The target is a MEKHLA domain-containing protein.

Target sequence: MESRGVTKEPWLAPDVVAWCRLVLNSYRRWVGGELIERHGSPEAQACALFAVPCVVVTHGAGADPMLTYGNRTALTLFETTWDELRRMPSRLTAEPVNQAERAQMLARAAAHGYIADYRGIRISATGRRFLVEDATVWNVVTPDGAHVGQAATFSTWRFLAREAIVYGDGPETTG

Starting nanobody, numbered sequentially along its chain: QVQLQESGGGLVQPGGSLRLSCAASGTTIKLSAMGWYRQAPGKERELVASIGLFGKTEYAESVEGRFTISRDNVKNTLYLQMNSLKPEDTAMYYCRDFFRGSWGQGTQVTVSS

Backbone model:
């Protein structure tokens, strides 16, 4: 009988499992290869994606999209929980001074389907800054090609000192 | 432009209490992570307490259990309740908006000894 309603693993909810399938299929389509080994049921693959020791984070479509997914590594790095992350505008992963540069990168990824080897500064929910050094960003699409979001993955980052001088008066991106 | 104005410092005896306030304008503190720092003469500025975007608090080991960071999103004000004050807590205290990198002017806390 159906017992899914009592699970405490929200990353295995049916809508999330469907999202993970789009994310993984889109990775194969745009980037090539597989982000994870894809064995077993869609639920088993969602489990594997959640547990993989690289950051995987996604946002939805639209002008100011919310984050839609973060795996265990992402939740740890951004110092947040599953529910909090899904209430967070994606732009808040970057400081205001860096939001314009982030927007340009996302636009390049959107135009080309993906971008690799991206480097950029991001910030956790508690204000810890870190340099992302090897990020891949790709479009999340349905099987018929409709754009439904973007995903990012990276395996390496370097924490920056909290006392680091904030650079310049570049234009701020508004959300 | 972001402006942070600290107040509530002063002279207090060991074992006493103070509440510091940091009034913010030009930023919305509920959309940021905030912290209190202190700097004693001849020492580097150190993080004392922080409160994250979603309310998670963290404290330096030297103040844990004695200090409480909080914020009032309606008044757009950050607080530091400091109890059981010790001479080593003597410092200039600053608030900071982590997302914008902004600092206040500071308020002096002196614990007499």
């Amino acid at each position: 009988m159906e017992s899914r309603g009592v699970t405490k693993e929200p990353w295995l909810a049916p809508d999330v499992v469907a999202w993970c399938r789009l994310v993984l299929n889109s990775y194969r389509r745009w980037v090539g290869g597989e982000l994870i080994e894809r064995h077993g049921s869609p639920e088993a693959q969602a489990c594997a994606l959640f547990a993989v020791p690289c950051v995987v984070v996604t946002h939805g479509a639209g002008a100011d999209p919310m984050l839609t997914y973060g795996n265990r590594t992402a939740l740890t790095l951004f110092e947040t929980t599953w529910d909090e992350l899904r209430r967070m505008p994606s732009r808040l992963t970057a400081e205001p001074v860096n939001q314009a540069e982030r927007a340009q990168m996302l636009a390049r990824a959107a135009a080309h389907g993906y971008i690799a080897d991206y480097r950029g500064i991001r910030i956790s929910a508690t204000g810890r800054r870190f340099l992302v050094e090897d990020a891949t960003v790709w479009n999340v699409v349905t099987p018929d090609g409709a754009h439904v979001g973007q995903a990012a993955t990276f395996s390496t980052w370097r924490f920056l000192a909290r006392e680091a001088i904030v650079y310049g008066d570049g234009p701020e991106t508004t959300g | 432009q972001v402006q942070l104005q600290e107040s509530g410092g002063g002279l207090v005896q060991p074992g006493g209490s103070l509440r510091l306030s940091c009034a913010a304008s030009g930023t919305t503190i509920k959309l940021s992570a905030m912290g209190w720092y202190r700097q004693a003469p001849g020492k580097e500025r150190e993080l004392v307490a922080s409160i994250g975007l979603f309310g998670k608090t963290e404290y330096a080991e030297s103040v844990e259990g004695r200090f409480t960071i909080s914020r009032d999103n309606v008044k757009n004000t950050l607080y530091l309740q400091m109890n059981s004050l010790k001479p080593e807590d003597t410092a200039m205290y600053y608030c900071r908006d982590f997302f914008r990198g902004s600092w206040g002017q500071g308020t002096q806390v002196t614990v007499s000894s």

Every structure and binding change described here came from a computational model judging predicted interfaces, and none was measured.

## Variant 1: positions 31 and 101

The nanobody's leucine 31, in CDR1, was changed to phenylalanine, and glycine 101, in CDR3, to arginine. Neither original residue had a steady target contact. Predicted affinity rose, and this variant became the template.

Phe31 packed against the target's Leu92. Arg101 formed a salt bridge with the target's Glu95 and lay against Arg129, despite their shared charge. Both substitutions added contacts, so the credit could not be divided.

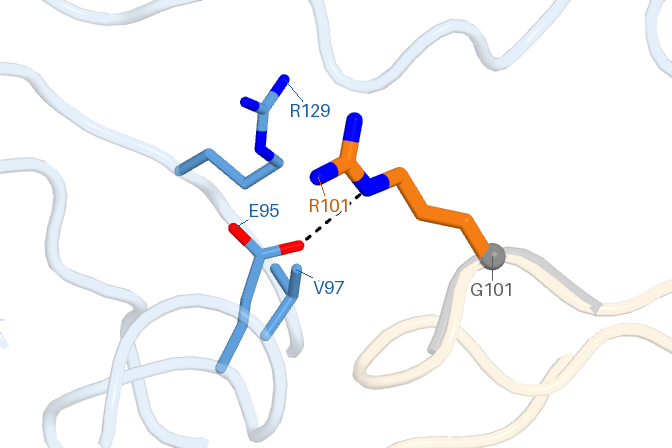
Glycine 101 to arginine near target Glu95, Val97 and Arg129, with the old residue gray, the new one orange and the target's residues blue. The close-ups each come from a single predicted structure, whose polar contacts are dashed; the text goes by what most predictions agree on, which may be fewer bonds.

## Variant 2: position 50

Serine 50 in CDR2, which only grazed the target's Arg162, was changed to phenylalanine. Predicted binding was greatly reduced. The model found no reliable pose, perhaps because a ring could not fit where the small serine had been.

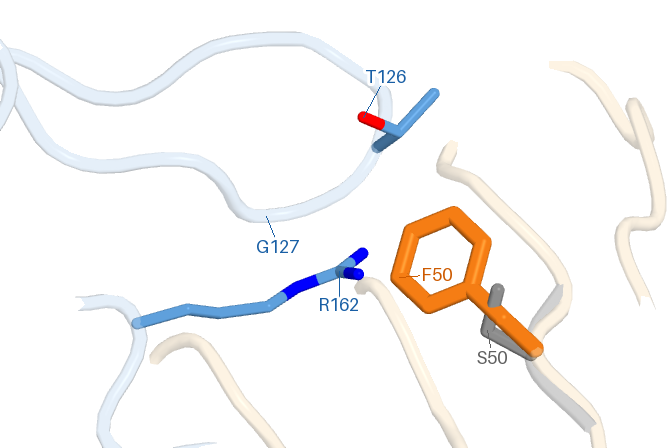
Serine 50 to phenylalanine, overlaid on the template's pose near target Thr126, Gly127 and Arg162.

## Variant 3: position 98

Phenylalanine 98 in CDR3, resting on the target's Gly127 and Arg162, was changed to tyrosine. Predicted binding was essentially unchanged, and the template stayed as it was. Tyrosine kept both contacts and added a hydrogen bond to Arg162, which may only have repaid the cost of taking its hydroxyl out of water.

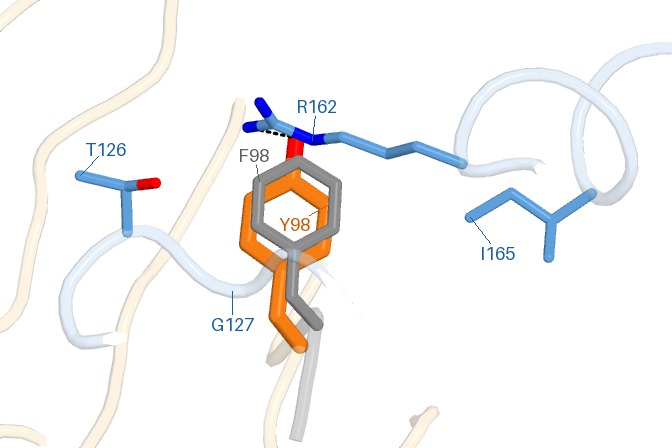
Phenylalanine 98 to tyrosine beside target Thr126, Gly127 and Arg162.

## Variant 4: positions 54 and 101

This variant combined phenylalanine 54 to leucine, in CDR2, with arginine 101 to lysine. Phe54 had covered the target's Glu84, Met88 and Ala125, while Arg101 had paired with Glu95 and touched Arg129. Predicted affinity fell sharply, and no convincing complex emerged. Leucine offers less surface than phenylalanine, and lysine keeps the charge without arginine's flat guanidinium group, so either could have been responsible.

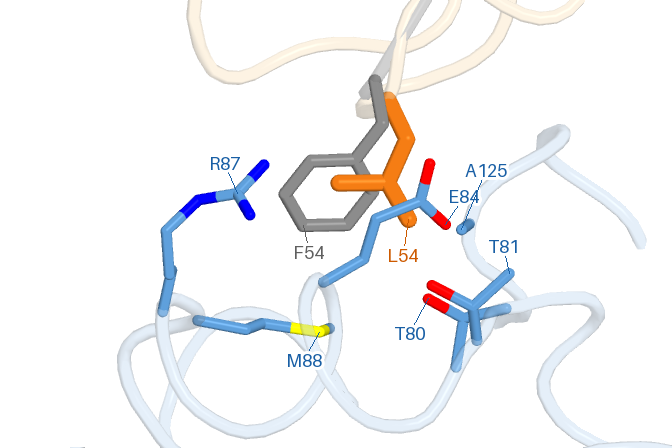
Phenylalanine 54 to leucine, overlaid on the template's pose near target Glu84, Met88 and Ala125.

## Variant 5: position 31

The binder's phenylalanine 31, lying against the target's Leu92, was changed to tyrosine. Predicted affinity held about level, and phenylalanine was retained. The new ring touched the same leucine, and its hydroxyl apparently added nothing.

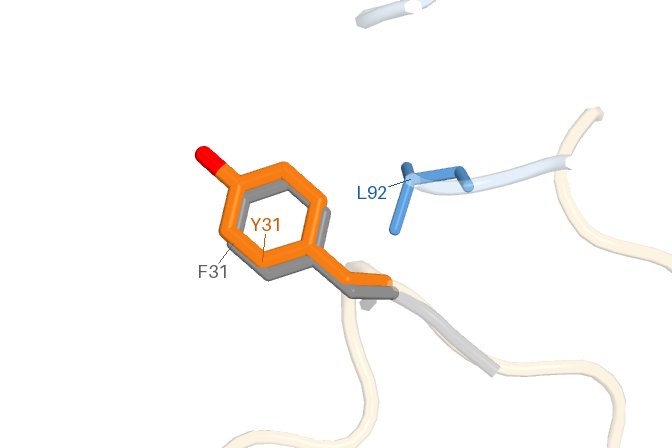
Phenylalanine 31 to tyrosine next to target Leu92.

## Variant 6: position 53

Leucine 53 in CDR2 was changed to methionine. It had packed on the target's Ala125, with a hydrogen bond joining their backbones. Predicted binding was improved, making this the new template.

Met53 kept both interactions and also reached the target's Met88, which leucine had touched in the starting design but not in the outgoing template. A longer, unbranched side chain probably settled more easily onto this hydrophobic patch.

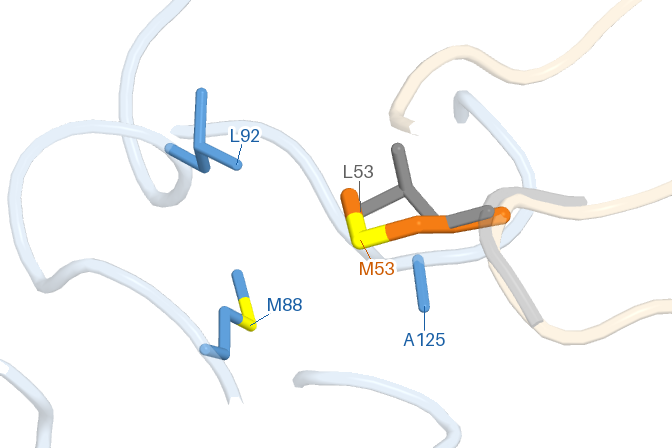
Leucine 53 to methionine among target Met88, Leu92 and Ala125.

## Variant 7: positions 54 and 101

In the binder, phenylalanine 54 to leucine was paired with arginine 101 to serine. The ring had sat on the target's Glu84, Met88 and Ala125, and the arginine had met Glu95 and Arg129. The pair was expected to hurt badly, and the model could not place the nanobody reliably.

Leu54 was common to this variant and variant 4, which cast suspicion on losing the ring. Both also removed Arg101, however, so the cause remained open.

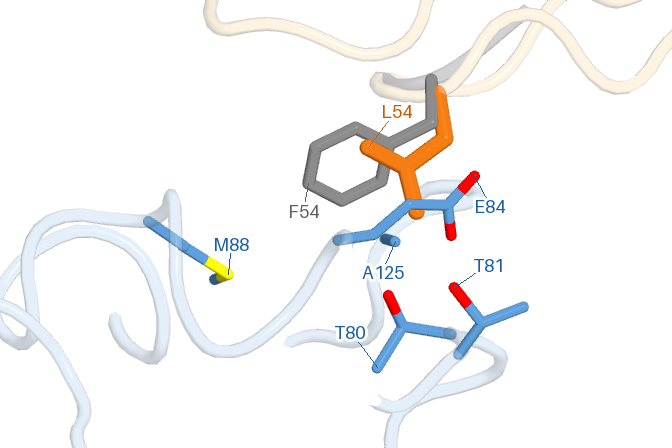
Phenylalanine 54 to leucine, superposed on the template's pose by target Thr80, Glu84, Met88 and Ala125.

## Variant 8: position 58

Glutamate 58 in CDR2, salt-bridged to the target's Arg128, was changed to arginine. Predicted affinity was lower. The pose shifted, and Arg58 merely brushed the target's Glu79. Reversing the charge removed the bridge and probably introduced repulsion from Arg128.

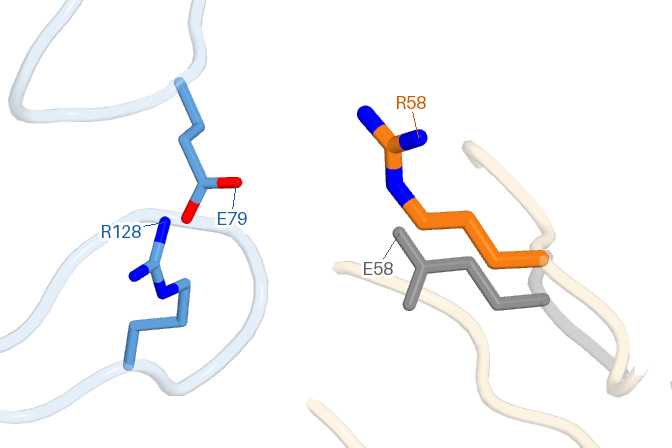
Glutamate 58 to arginine near target Glu79 and Arg128.

## Variant 9: positions 53 and 101

The binder's methionine 53 went back to leucine, and arginine 101 was changed to phenylalanine. Met53 had contacted the target's Met88 and Ala125, and Arg101 its Glu95 and Arg129. Predicted affinity fell steeply, with no trustworthy pose.

Earlier templates had accommodated Leu53, so Phe101 was the likelier cause, although it was not tested alone. A bulky nonpolar ring may suit those charged neighbours poorly.

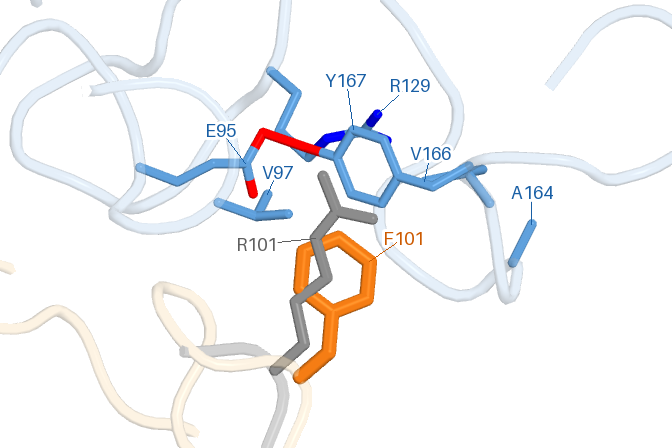
Arginine 101 to phenylalanine near target Glu95, Val97 and Arg129.

## Variant 10: positions 52 and 99

Glycine 52 to leucine, in CDR2, came with phenylalanine 99 to tryptophan, in CDR3. The glycine had lightly touched the target's Ala125 and Thr126, and the phenylalanine had leaned on Ile123. Predicted binding was severely reduced, and no dependable pose remained. Both substitutions added bulk, so crowding at either site was plausible.

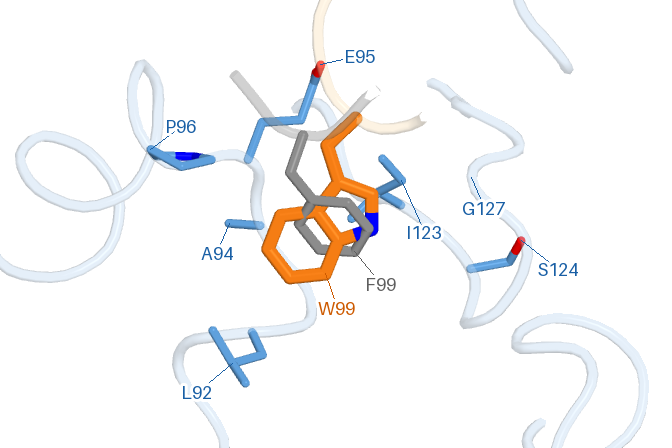
Phenylalanine 99 to tryptophan near target Leu92, Pro96 and Ile123.

## Variant 11: positions 96 and 99

Within CDR3, arginine 96 was changed to methionine and phenylalanine 99 to leucine. Arg96 had no consistent partner in this template, and Phe99 lay on the target's Ile123. Predicted affinity hardly moved, and neither substitution was kept.

Met96 touched the target's Glu163, Leu99 met Pro96 and Ile123, and the binder's Phe98 gained contact with Gly127. A smaller hydrophobic residue seemed acceptable at 99, though opposing effects could have cancelled.

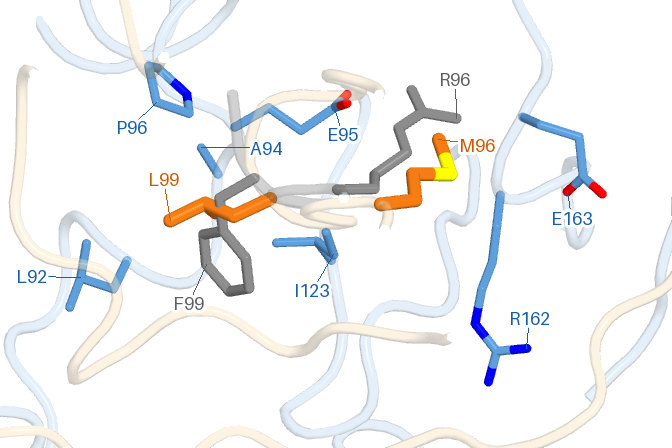
Arginine 96 to methionine and phenylalanine 99 to leucine, with target Pro96, Ile123 and Glu163.

## Variant 12: position 56

Lysine 56 in CDR2, in marginal contact with the target's Thr126, was changed to alanine. The substitution was expected to hurt. Ala56 had no steady partner, but so small a loss of contact did not readily explain the result.

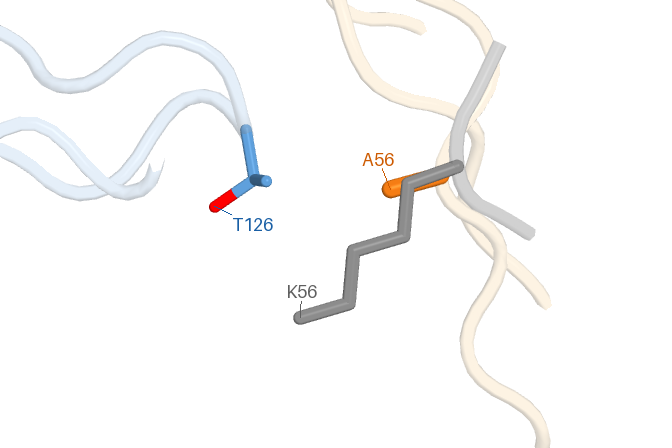
Lysine 56 to alanine beside target Thr126.

## Variant 13: position 96

The binder's arginine 96, which lacked a stable target contact, was changed to lysine. Predicted binding stayed much the same, and arginine remained in the template. Lysine found no partner either, and the binder's Phe98 again picked up the target's Gly127 without evident benefit.

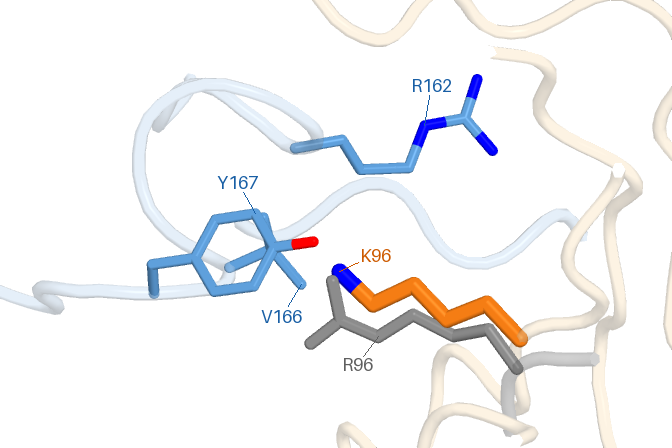
Arginine 96 to lysine near target Arg162, Val166 and Tyr167.

## Variant 14: position 96

The same unengaged arginine 96 was changed to tyrosine. Predicted affinity was higher, and this variant became the template.

Tyr96 packed on the target's Glu163, and the binder's Phe98 gained Gly127. Both contacts had also appeared in variant 11 without a net gain, so the difference may have lain in the broad, rigid ring fitting better than a flexible chain.

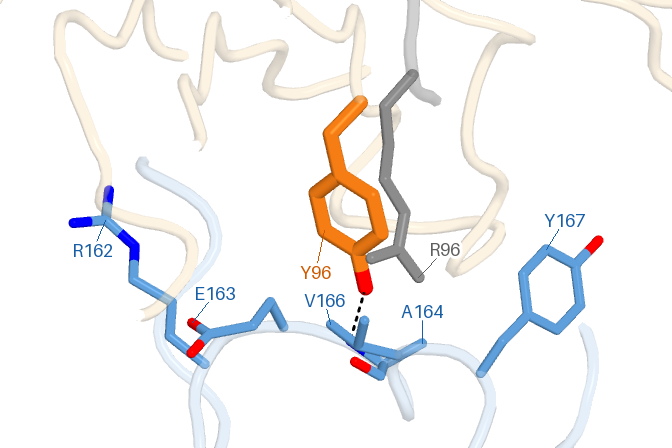
Arginine 96 to tyrosine near target Arg162, Glu163 and Ala164.

## Variant 15: position 52

The binder's glycine 52, just touching the target's Ala125 and Thr126, was changed to isoleucine. Predicted affinity was far lower, and the model settled on no credible pose. A branched side chain probably crowded the target's loop or distorted CDR2, which suggested that Leu52 could have sufficed to spoil variant 10.

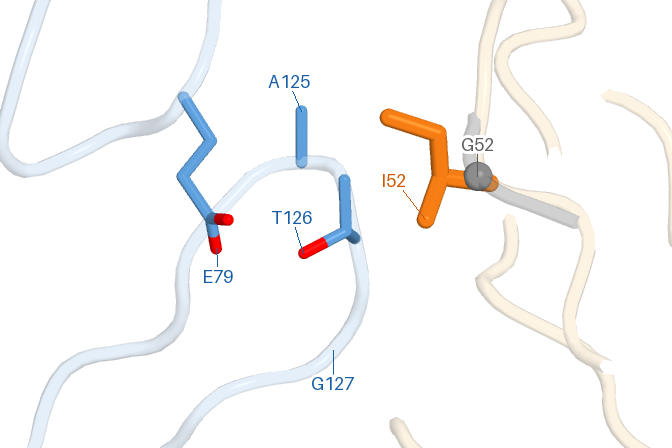
Glycine 52 to isoleucine, overlaid on the template's pose near target Ala125, Thr126 and Gly127.

## Variant 16: position 98

Phenylalanine 98 to tyrosine was tried in a template now carrying Met53 and Tyr96. The phenylalanine still rested on the target's Gly127 and Arg162. Predicted affinity rose, and the variant became the template.

Tyr98 kept those contacts, without the hydrogen bond of variant 3. Meanwhile, the binder's Glu58 no longer sat close to the target's like-charged Glu79. That relief may have contributed, and the contrast with variant 3 suggested that tyrosine's value depended on the surrounding residues.

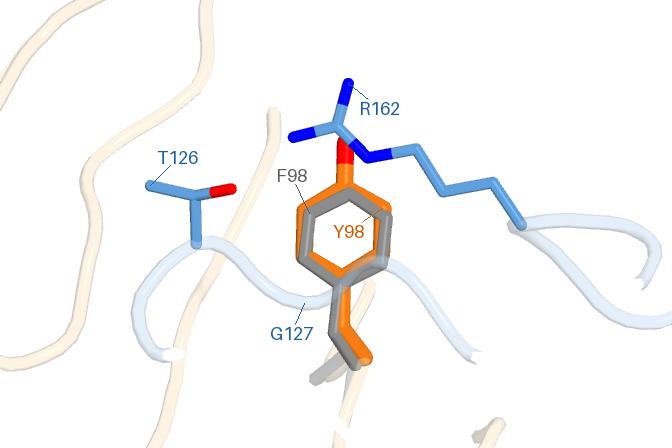
Phenylalanine 98 to tyrosine alongside target Thr126, Gly127 and Arg162.

## Variant 17: position 31

The binder's phenylalanine 31, packed on the target's Leu92, was returned to leucine. Predicted binding was practically unchanged, so phenylalanine stayed.

Leu31 also reached Leu92, and the binder's Tyr96 added contact with the target's Ala164. A ring appeared unnecessary here, hinting that Arg101 mattered more in variant 1, although the background had since changed.

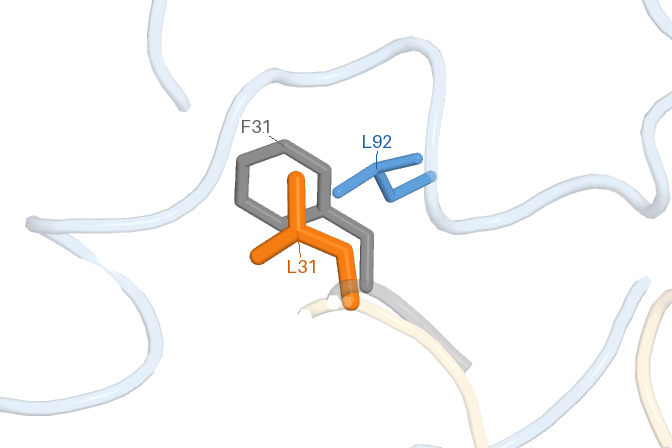
Phenylalanine 31 to leucine next to target Leu92.

## The resulting design

The best design was variant 16, carrying Phe31, Met53, Tyr96, Tyr98 and Arg101. Its interface was modelled with confidence, and its predicted affinity was far higher than the starting nanobody's.

Final sequence: QVQLQESGGGLVQPGGSLRLSCAASGTTIKFSAMGWYRQAPGKERELVASIGMFGKTEYAESVEGRFTISRDNVKNTLYLQMNSLKPEDTAMYYCYDYFRRSWGQGTQVTVSS

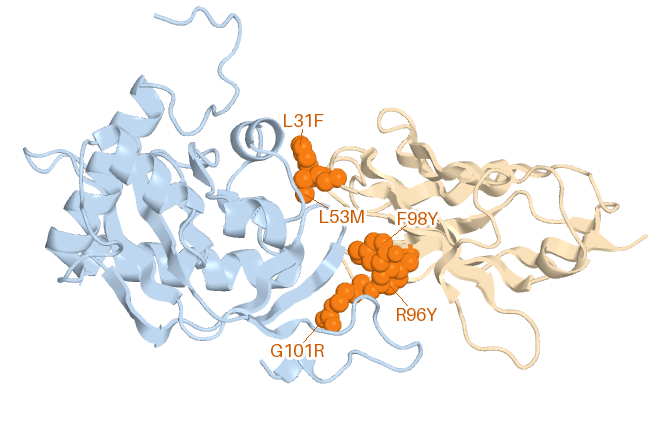
The whole final complex, with the target pale blue, the nanobody pale orange and the side chains that differ from the start as orange spheres.

## What this target wants

The predictions favored hydrophobic cover for the target's Met88, Leu92 and Ala125, supplied by the binder's Met53 and Phe54, with a backbone hydrogen bond from 53 to Ala125. Binder position 31 accepted leucine, phenylalanine or tyrosine against Leu92, while Phe99 covered the target's Pro96 and Ile123.

Along the target's loop from Arg162 to Val166, they favored aromatic residues that can also form hydrogen bonds. The binder's Tyr96 and framework Trp103 packed on Glu163 and bonded to the Ala164 backbone, framework Tyr37 bonded to Glu163, and Tyr98 lay on Gly127 and Arg162.

The predictions also favored an acid at binder position 58, facing the target's Arg128 and Arg162, and lysine over alanine at 56. Arg101 looked worth keeping, though it was never changed alone, and in the final model it packed on the target's Arg129 and Ala164 without its earlier salt bridge.

The clearest things to avoid were bulk at binder positions 50 and 52 and a positive charge at 58. Replacing Arg101 together with Phe54 or Met53 was also strongly disfavored.